# Design review: a minibinder for a putative TetR-family regulator

The target was a putative TetR-family transcriptional regulator from Alphaproteobacteria.

Target sequence: MPRKPSHTPESLADSALAQFWYGGYEATSMDTLVKKTGVSRHGIYTDYGSKRSLYLACFPRYHEHVVAPVLNPVFSSHDGLPAITAYFGRLIEMAEGIGLPGPGCFVANAATETAPHDPDVARKVSEHNTKLENAFTMALQREKKSQLPLAHRKALARIIAMFSAALWTSSRSTDNPETLRQHTAVFLDMLENRVK

Starting binder sequence: VTKEDVLRIAGPIGRKLAELVVELAEHKREYSPEFRALSPEEQAAVDQSSIEFALMLLARRGVSPEKLARLRDAYRELLA

Structure prediction before any mutation:
């Protein structure tokens, strides 16, 4: 007999993340969370206090499961533009693995649905975007032959982060990963021309 | 249990995500000082969390509970 009552606050947040990611915040009721997580309403309230607090706890879980694996190799790379190319390769493979059409990016979805009227969500979105921009700025700094000043590299890093979010959003409406690869190839060609 | 055994169990629907789970586990070990600083028990908990999250995504794609159980066992053995 499996250990039915055993959950951790972390495993609850992971189950809730899957539900919020696909279903959105507002459309996900407490009854749906109980059903999908297998954790009682009492257990959810004991661990997090509210649906809102559970939702906020999903952001670090998304980072760990999805964002960090795709993004962290950019920080550890010695390469500039090739590290950014590899980032998008990993992003597209992740989207394929999740399934196409998919749920998009949890953070980009939140930026549209909940952040405009919840300052704590807005802060989580901002922190996520800053992490991406930092990684891409670092990668662009490795392009030694480029004469772009730091301010321009930061602006490009912001554009790369925006394209990353747009590519995730596009994955919500395509069943063909080759479409994502083709759009990415054009973007990367334009980026290379600006940097070199 | 090999990486190829895990991918075979995952089947056509689950193969890409199964491969990513293995690659992510390998990447944490090589490139994450935070992961390497964890105790063996904490590392196992992180691996278990990654496995369970992937299985939830595969369930949403229609992978059967029986196949998910086999995959869980294979992942645990591979990553042990």
């Amino acid at each position: 007999m499996p250990r039915k009552p055993s959950h951790t606050p972390e495993s609850l947040a992971d189950s809730a993340l899957a539900q919020f990611w696909y279903g959105g915040y507002e459309a996900t009721s407490m009854d749906t969370l109980v059903k999908k997580t297998g954790v009682s309403r009492h257990g959810i309230y004991t661990d997090y206090g509210s649906k809102r607090s559970l939702y906020l706890a999903c952001f670090p879980r998304y980072h760990e499961h999805v964002v960090a694996p795709v993004l962290n190799p950019v920080f550890s790379s010695h390469d500039g533009l090739p590290a950014i190319t590899a980032y998008f390769g990993r992003l597209i493979e992740m989207a394929e693995g999740i399934g196409l059409p998919g749920p998009g990016c949890f953070v980009a979805n939140a930026a549209t649905e909940t952040a405009p009227h919840d300052p704590d969500v807005a802060r989580k979105v901002s922190e996520h975007n800053t992490k991406l921009e930092n990684a891409f700025t670092m990668a662009l700094q490795r392009e030694k032959k480029s004469q772009l000043p730091l301010a321009h590299r930061k602006a490009l890093a912001r554009i790369i982060a925006m394209f990353s979010a747009a590519l995730w959003t596009s994955s919500r409406s395509t069943d063909n990963p080759e479409t994502l690869r083709q759009h990415t190839a054009v973007f990367l060609d334009m980026l290379e021309n600006r940097v070199k | 249990v090999t990486k190829e055994d895990v991918l075979r169990i995952a089947g056509p629907i689950g193969r890409k995500l199964a491969e990513l789970v293995v690659e992510l586990a390998e990447h944490k070990r090589e490139y994450s000082p935070e992961f390497r600083a964890l105790s063996p028990e904490e590392q196992a908990a992180v691996d278990q969390s990654s496995i369970e999250f992937a299985l939830m995504l595969l369930a949403r794609r229609g992978v059967s509970p029986e196949k998910l159980a086999r995959l869980r066992d294979a992942y645990r053995e591979l990553l042990a």

All structures and binding effects described here were computed, and none should be taken as an experimental measurement.

## Design 1: His27Leu

His27, on binder helix 2, lay against target Asn72 and Pro73. Bearing His27Leu, the binder was predicted to bind more strongly, and this became the working design.

Leu27 met target Arg90 instead, while binder Tyr31 took over Asn72 and Pro73. Binder Leu24 gained target Met94, although binder Phe53 lost target Asp14. A more hydrophobic side chain may have helped helix 2 settle onto the surface.

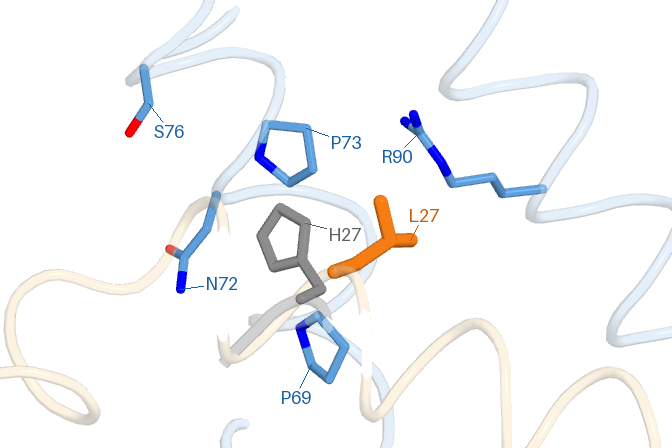
His27Leu, with the old side chain in gray, the new one in orange, and target Pro69, Asn72, Pro73, Ser76 and Arg90 in blue. These views use one predicted model apiece and draw its polar contacts as dashes; a bond that most other predictions lack is treated as absent in the text.

## Design 2: Ser32Leu

Ser32, in the binder loop after helix 2, only grazed target Asn72. The predicted consequence of Ser32Leu was greatly weakened binding, so serine stayed.

Leu32 rested against target Asn72, and binder Tyr31 lost its contact with that residue. The larger side chain may have competed with its neighbor for the same patch.

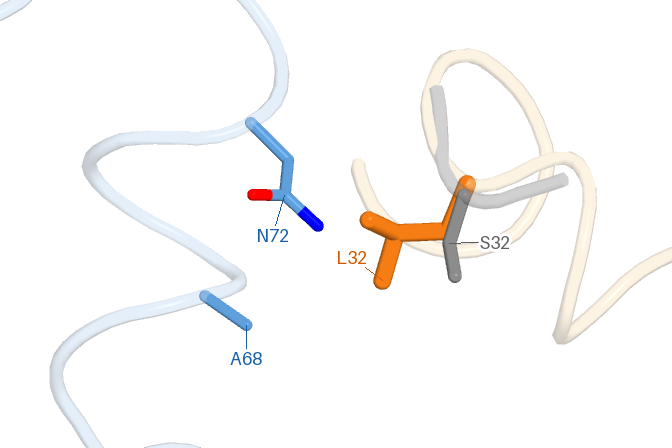
Ser32Leu beside target Ala68 and Asn72.

## Design 3: Arg60His

Arg60, on binder helix 4, hydrogen-bonded to target Gln19 and leaned on Tyr22, close to the like charge of target Lys36. The modelled effect of Arg60His on binding was strongly detrimental, and the mutation was dropped.

His60 kept the Tyr22 contact but not the hydrogen bond, probably for lack of reach. Binder Lys16 and Arg61 also lost their packing against target Gly97 and Gly99, respectively.

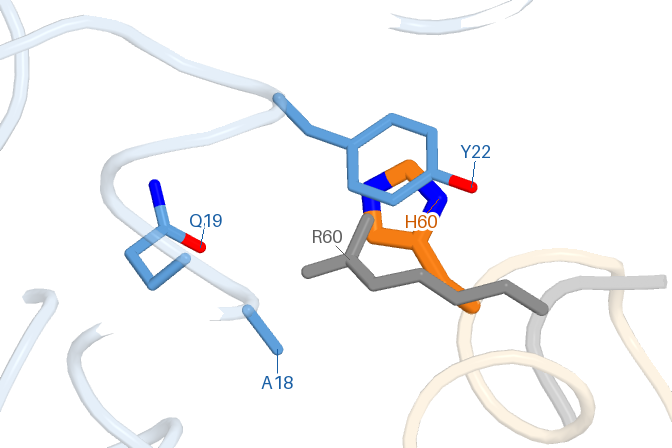
Arg60His with target Ala18, Gln19 and Tyr22.

## Design 4: Leu27Gly

Leu27 of the working design was in contact with target Arg90. Under Leu27Gly, computed binding was severely impaired, so leucine was retained.

Gly27 made no lasting contact. Binder Lys16 lost its salt bridge to target Glu96, and binder Tyr31 its packing against target Ser76. Glycine offers no side chain to bury and tends to loosen helices, either of which could have contributed.

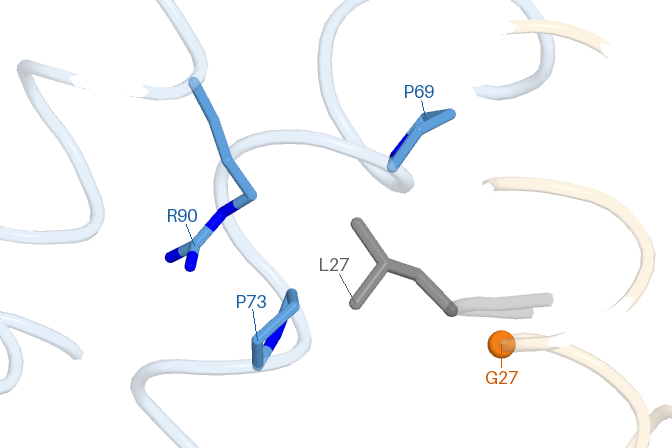
Leu27Gly near target Pro69, Pro73 and Arg90.

## Design 5: Ser49Ala

Ser49, on binder helix 4, formed hydrogen bonds with target Asp14 and Arg61. When Ser49Ala was applied, predicted binding stayed roughly flat, and the working design was unchanged.

Ala49 only brushed target Asp14, Arg61 and His65. The serine's hydrogen bonds apparently added little, perhaps because water could satisfy the same polar groups about as well.

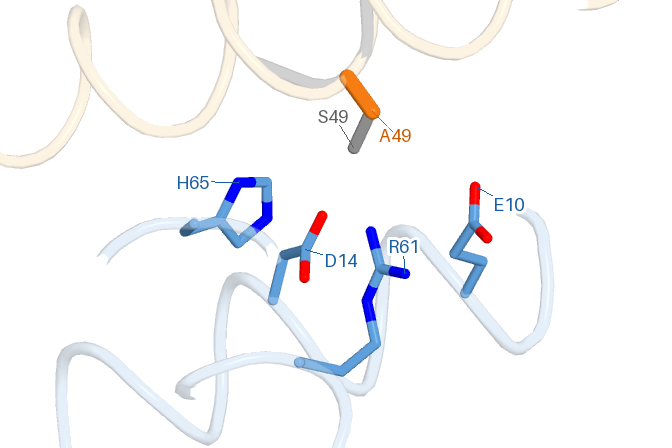
Ser49Ala among target Glu10, Asp14, Arg61 and His65.

## Design 6: Leu24Phe

Leu24, on binder helix 2, sat against target Pro69 and Met94. With the binder carrying Leu24Phe, its affinity was expected to rise, and the mutation joined Leu27 in the working design.

Phe24 held both contacts and added target Val70. Binder Glu23 gained a salt bridge to target Arg90, while binder Lys16 traded its bridge to target Glu96 for packing against Glu93. The larger ring probably filled this nonpolar patch more completely.

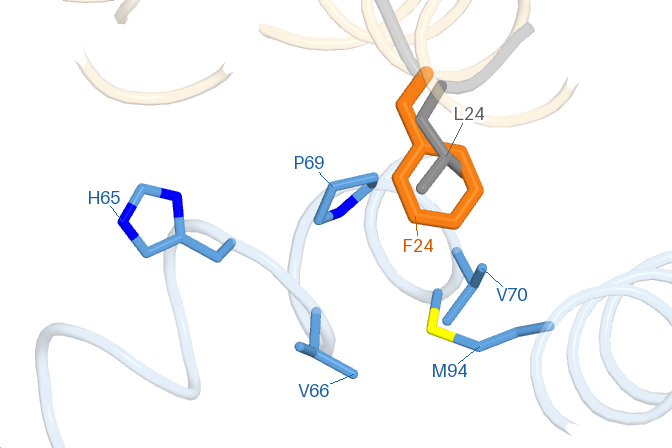
Leu24Phe with target His65, Val66, Pro69, Val70 and Met94.

## Design 7: Leu27Pro

Binder Leu27, one helical turn from Phe24, still rested on target Arg90. Bearing Leu27Pro, the binder was predicted to bind far less strongly, and the mutation was set aside.

Pro27 had no stable partner. Also lost were binder Glu23's salt bridge to target Arg90, binder Phe24's contact with target Val70, and binder Tyr31's backbone hydrogen bond to target Ser76. Proline lacks the amide hydrogen that a helix relies on, so it likely distorted this stretch.

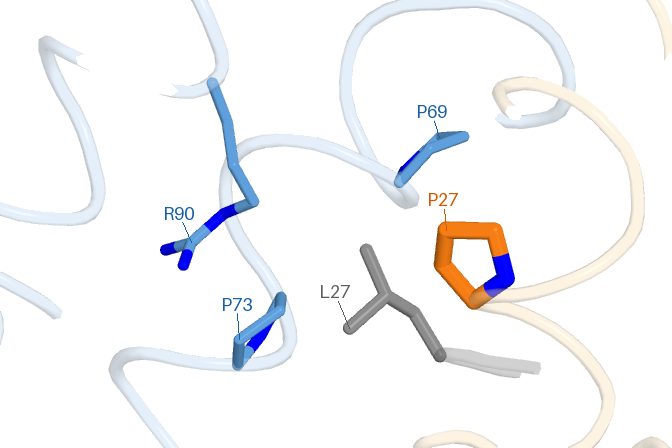
Leu27Pro near target Pro69, Pro73 and Arg90.

## Design 8: Phe53Thr

Phe53, on binder helix 4, nestled against target Leu17, Trp21 and His65. The computed consequence of Phe53Thr was much weaker binding, so phenylalanine stayed.

The binder adopted a different pose, with Thr53 against target Glu93, Glu96 and Gly97. This suggested that the ring had anchored the original arrangement in a way a small, polar side chain could not.

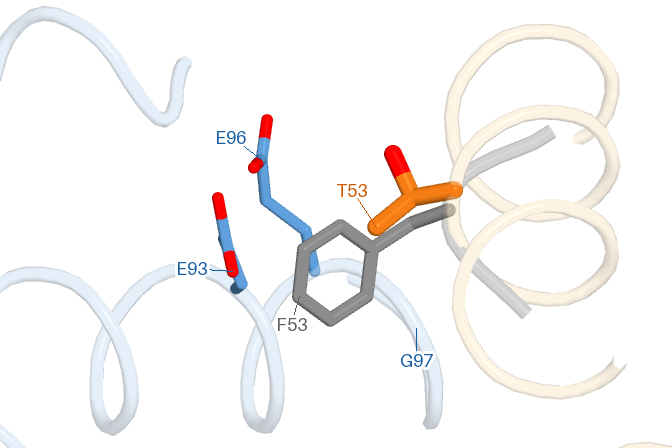
Phe53Thr with target Glu93, Glu96 and Gly97, the earlier binder superimposed on the variant's pose.

## Design 9: Arg36Gln

Arg36, on binder helix 3, had no consistent contact with the target. The predicted effect of Arg36Gln on binding was essentially neutral, and it was not carried forward.

Gln36 likewise found no partner. The position seemed too remote from the interface for the lost charge to matter.

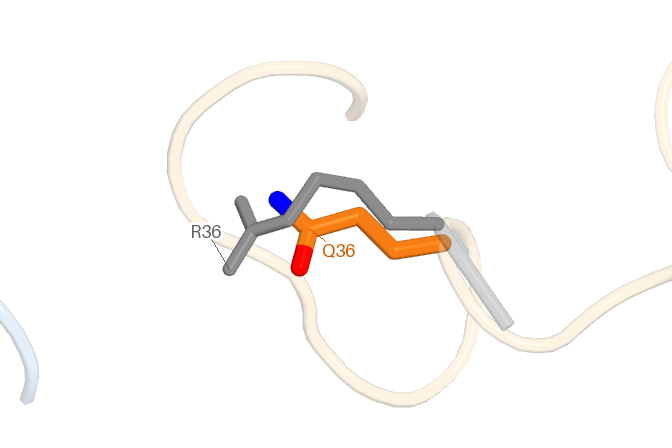
Arg36Gln, with no target residue near enough to be drawn.

## Design 10: Arg60Ala

Binder Arg60 lay on target Tyr22 and hydrogen-bonded to Gln19, with target Lys36 nearby. Under Arg60Ala, modelled binding was impaired, and arginine remained.

Ala60 kept only a glancing contact with Tyr22. Arginine's packing and hydrogen bond apparently outweighed any repulsion from Lys36. It was unclear why histidine had fared worse than alanine, though the contacts it cost elsewhere may have contributed.

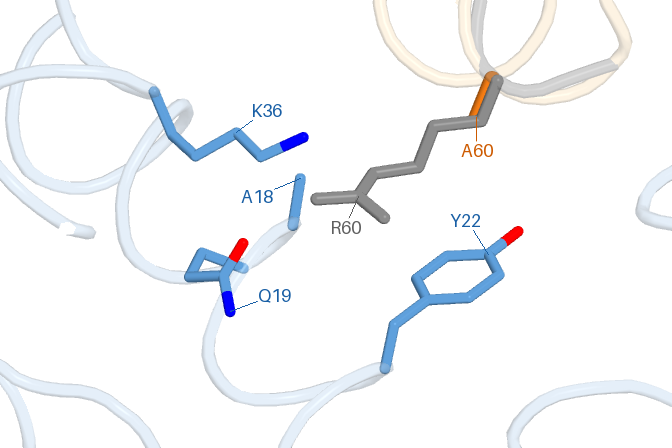
Arg60Ala with target Ala18, Gln19, Tyr22 and Lys36.

## Design 11: Val46Ala

Val46, on binder helix 4, made marginal contact with target Glu64. When Val46Ala was applied, computed binding stayed about level, and the working design kept valine.

Ala46 had no persistent contact with the target. The valine's light touch on a charged residue had probably been worth little.

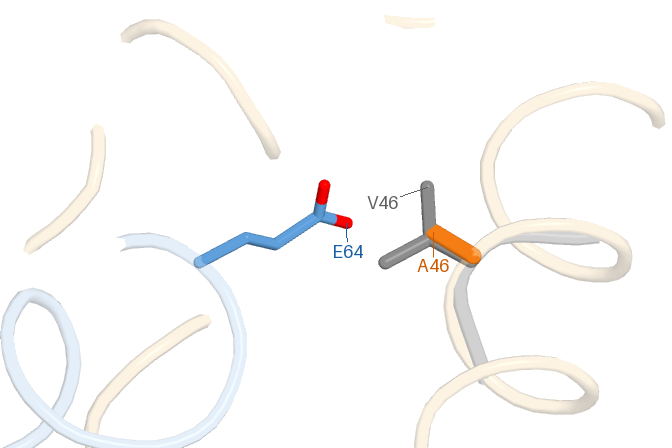
Val46Ala beside target Glu64.

## Design 12: Tyr31Gly

Tyr31, at the end of binder helix 2, covered target Asn72, Pro73 and Ser76 and made a backbone hydrogen bond to Ser76. With the binder carrying Tyr31Gly, its affinity was expected to fall, so tyrosine was kept.

Gly31 merely skimmed Ser76. Along the helix, binder Leu20, Glu23 and Phe24 lost their interactions with target Met94, Arg90 and Val70, respectively. The tyrosine appeared to help seat the whole helix.

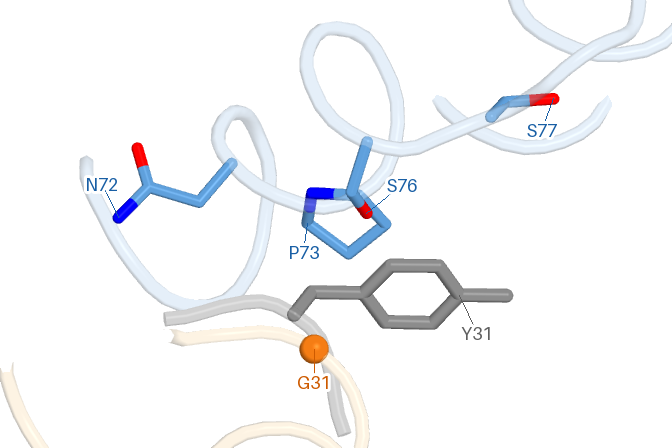
Tyr31Gly with target Asn72, Pro73, Ser76 and Ser77.

## Design 13: Phe53Tyr

The ring of binder Phe53 contacted target Leu17, Trp21 and His65. Bearing Phe53Tyr, the binder was predicted to bind much less strongly, and the mutation was rejected.

The variant could not be placed reliably on the target, so its contacts were unknown. Tyrosine adds only a hydroxyl, which may have found neither room nor a hydrogen-bond partner in this largely nonpolar site.

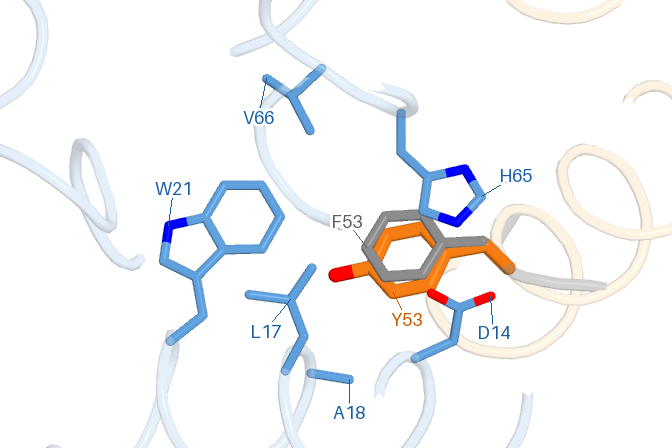
Phe53Tyr overlaid on the earlier design's pose, with target Asp14, Leu17, Ala18, Trp21, His65 and Val66.

## Design 14: Ser49Phe

Binder Ser49 occupied the spot on helix 4 where it had earlier hydrogen-bonded to target Asp14 and Arg61. The predicted consequence of Ser49Phe was sharply weakened binding, and serine stayed.

No dependable pose emerged. Since alanine had been tolerated, the likelier cause was a bulky ring crowding these charged target residues, rather than the missing hydroxyl.

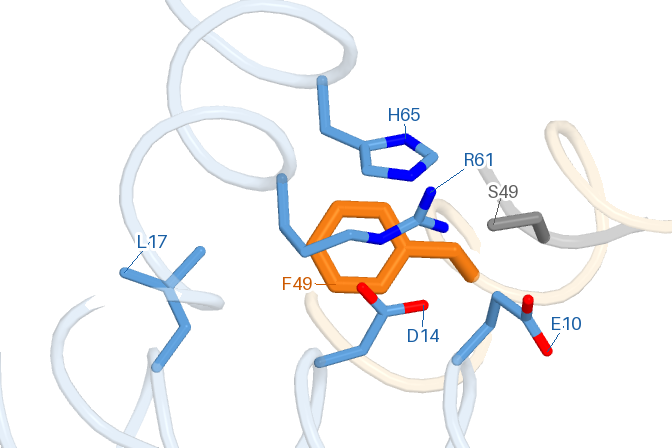
Ser49Phe with target Glu10, Asp14, Leu17, Arg61 and His65.

## Design 15: Leu57Val

Leu57, on binder helix 4, pressed against target Trp21. The computed effect of Leu57Val on binding was detrimental, so leucine was retained.

Val57 touched target Ile98 in place of Trp21. Valine was probably too short to reach the tryptophan, and its branching near the backbone also suits helices less well.

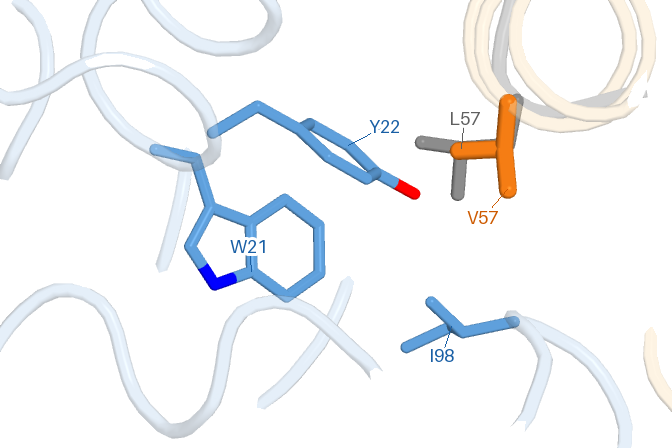
Leu57Val near target Trp21, Tyr22 and Ile98.

## Design 16: Leu57Phe

Binder Leu57 again started in contact with target Trp21. Under Leu57Phe, predicted binding was roughly preserved, and the working design did not change.

Phe57 kept Trp21 and added target Ala18, Tyr22 and Ile98, but binder Arg60 lost its hydrogen bond to target Gln19. The broader packing and the lost bond may have offset each other.

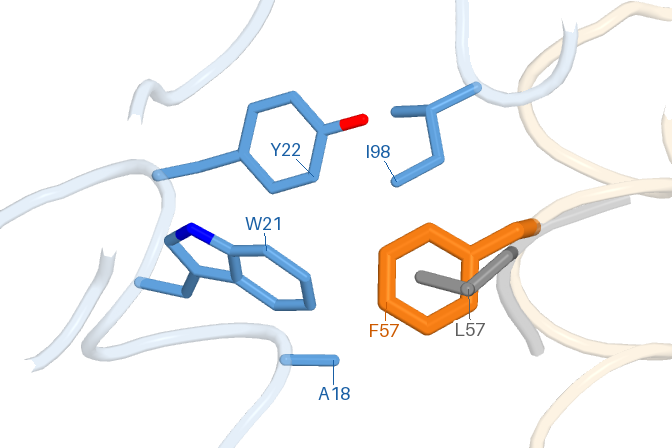
Leu57Phe with target Ala18, Trp21, Tyr22 and Ile98.

## Design 17: Leu27Phe

Leu27, on binder helix 2, had target Arg90 as its packing partner. When Leu27Phe was applied, modelled binding went up, and the mutation entered the working design.

Phe27 lay across target Asn72, Pro73 and Ser76. Binder Lys16 and Lys28 gained salt bridges to target Glu96 and Glu64, respectively, and binder Phe24 exchanged target Val70 for Ala68. Binder Glu23 lost its bridge to target Arg90, and Lys16 its contact with target Gly97. The flat, nonpolar ring probably suited the surface around Pro73 better than the original, more polar histidine, while covering a patch that leucine had left to Tyr31.

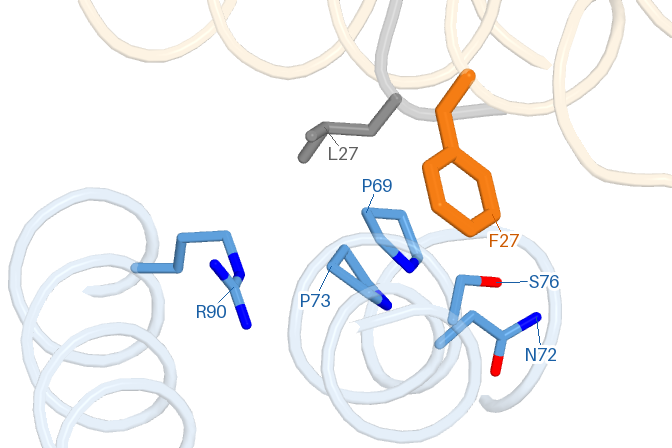
Leu27Phe with target Pro69, Asn72, Pro73, Ser76 and Arg90.

## Design 18: Ser50Leu

Ser50, on binder helix 4, lightly touched target His65. With the binder carrying Ser50Leu, its affinity was expected to drop, so serine remained.

Leu50 only grazed target Glu64 and His65. Binder Ser49 gained a hydrogen bond to target Asp14, and binder Arg61 a contact with target Ile98. These changes did not explain the decline.

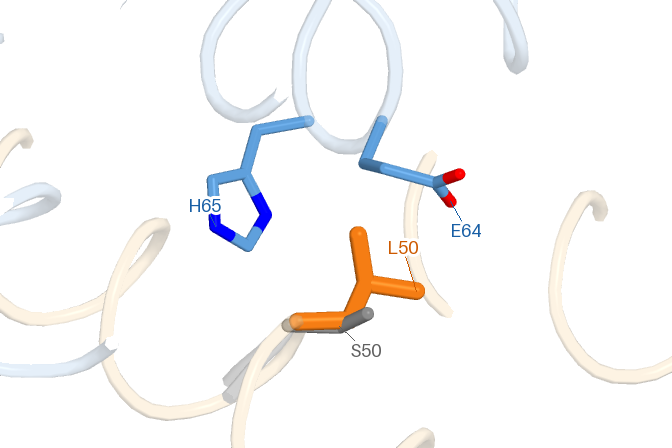
Ser50Leu beside target Glu64 and His65.

## The final design

The best design overall was Design 17, which carried Leu24Phe+Leu27Phe relative to the start. It was predicted to bind far better than the starting binder, and its interface was modelled with confidence.

Final binder sequence: VTKEDVLRIAGPIGRKLAELVVEFAEFKREYSPEFRALSPEEQAAVDQSSIEFALMLLARRGVSPEKLARLRDAYRELLA

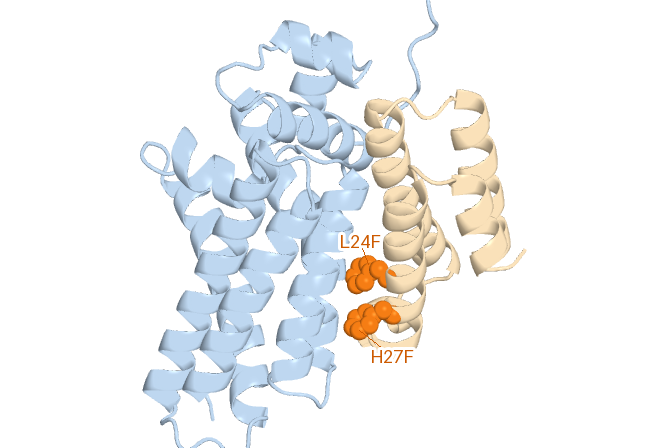
The whole final complex, with the target in pale blue, the binder in pale orange, and the side chains of Leu24Phe+Leu27Phe as orange spheres.

## What this target wanted from a binder

On binder helix 2, the predictions favored a row of aromatic side chains: Phe24 against target Ala68 and Pro69, Phe27 across target Asn72, Pro73 and Ser76, and Tyr31 against target Ser76. Every predicted gain came from a larger or more hydrophobic residue at position 24 or 27.

On helix 4, they favored keeping Phe53 against target Leu17, Trp21 and His65. Position 57 called for a hydrophobic side chain long enough to reach target Trp21, with leucine and phenylalanine about equal. At position 60, beside target Tyr22, the long arginine did better than histidine or alanine.

Other binder residues contacted the target in the final model but were never varied, so their preferences remained open. Lys16 formed salt bridges with target Glu93 and Glu96, and Lys28 with target Glu64. Binder Leu17, Leu20 and Met56 supplied packing, and binder Arg61 hydrogen-bonded to the backbone of target Glu96 and Gly97.

The predictions argued against glycine or proline at binder position 27, glycine at 31, threonine or tyrosine at 53, and valine at 57. They also favored keeping positions 32, 49 and 50 small, since a bulky hydrophobic replacement did harm at each. Arg36Gln, Val46Ala and Ser49Ala each left predicted binding about the same, marking those positions as the likeliest to accept modest change.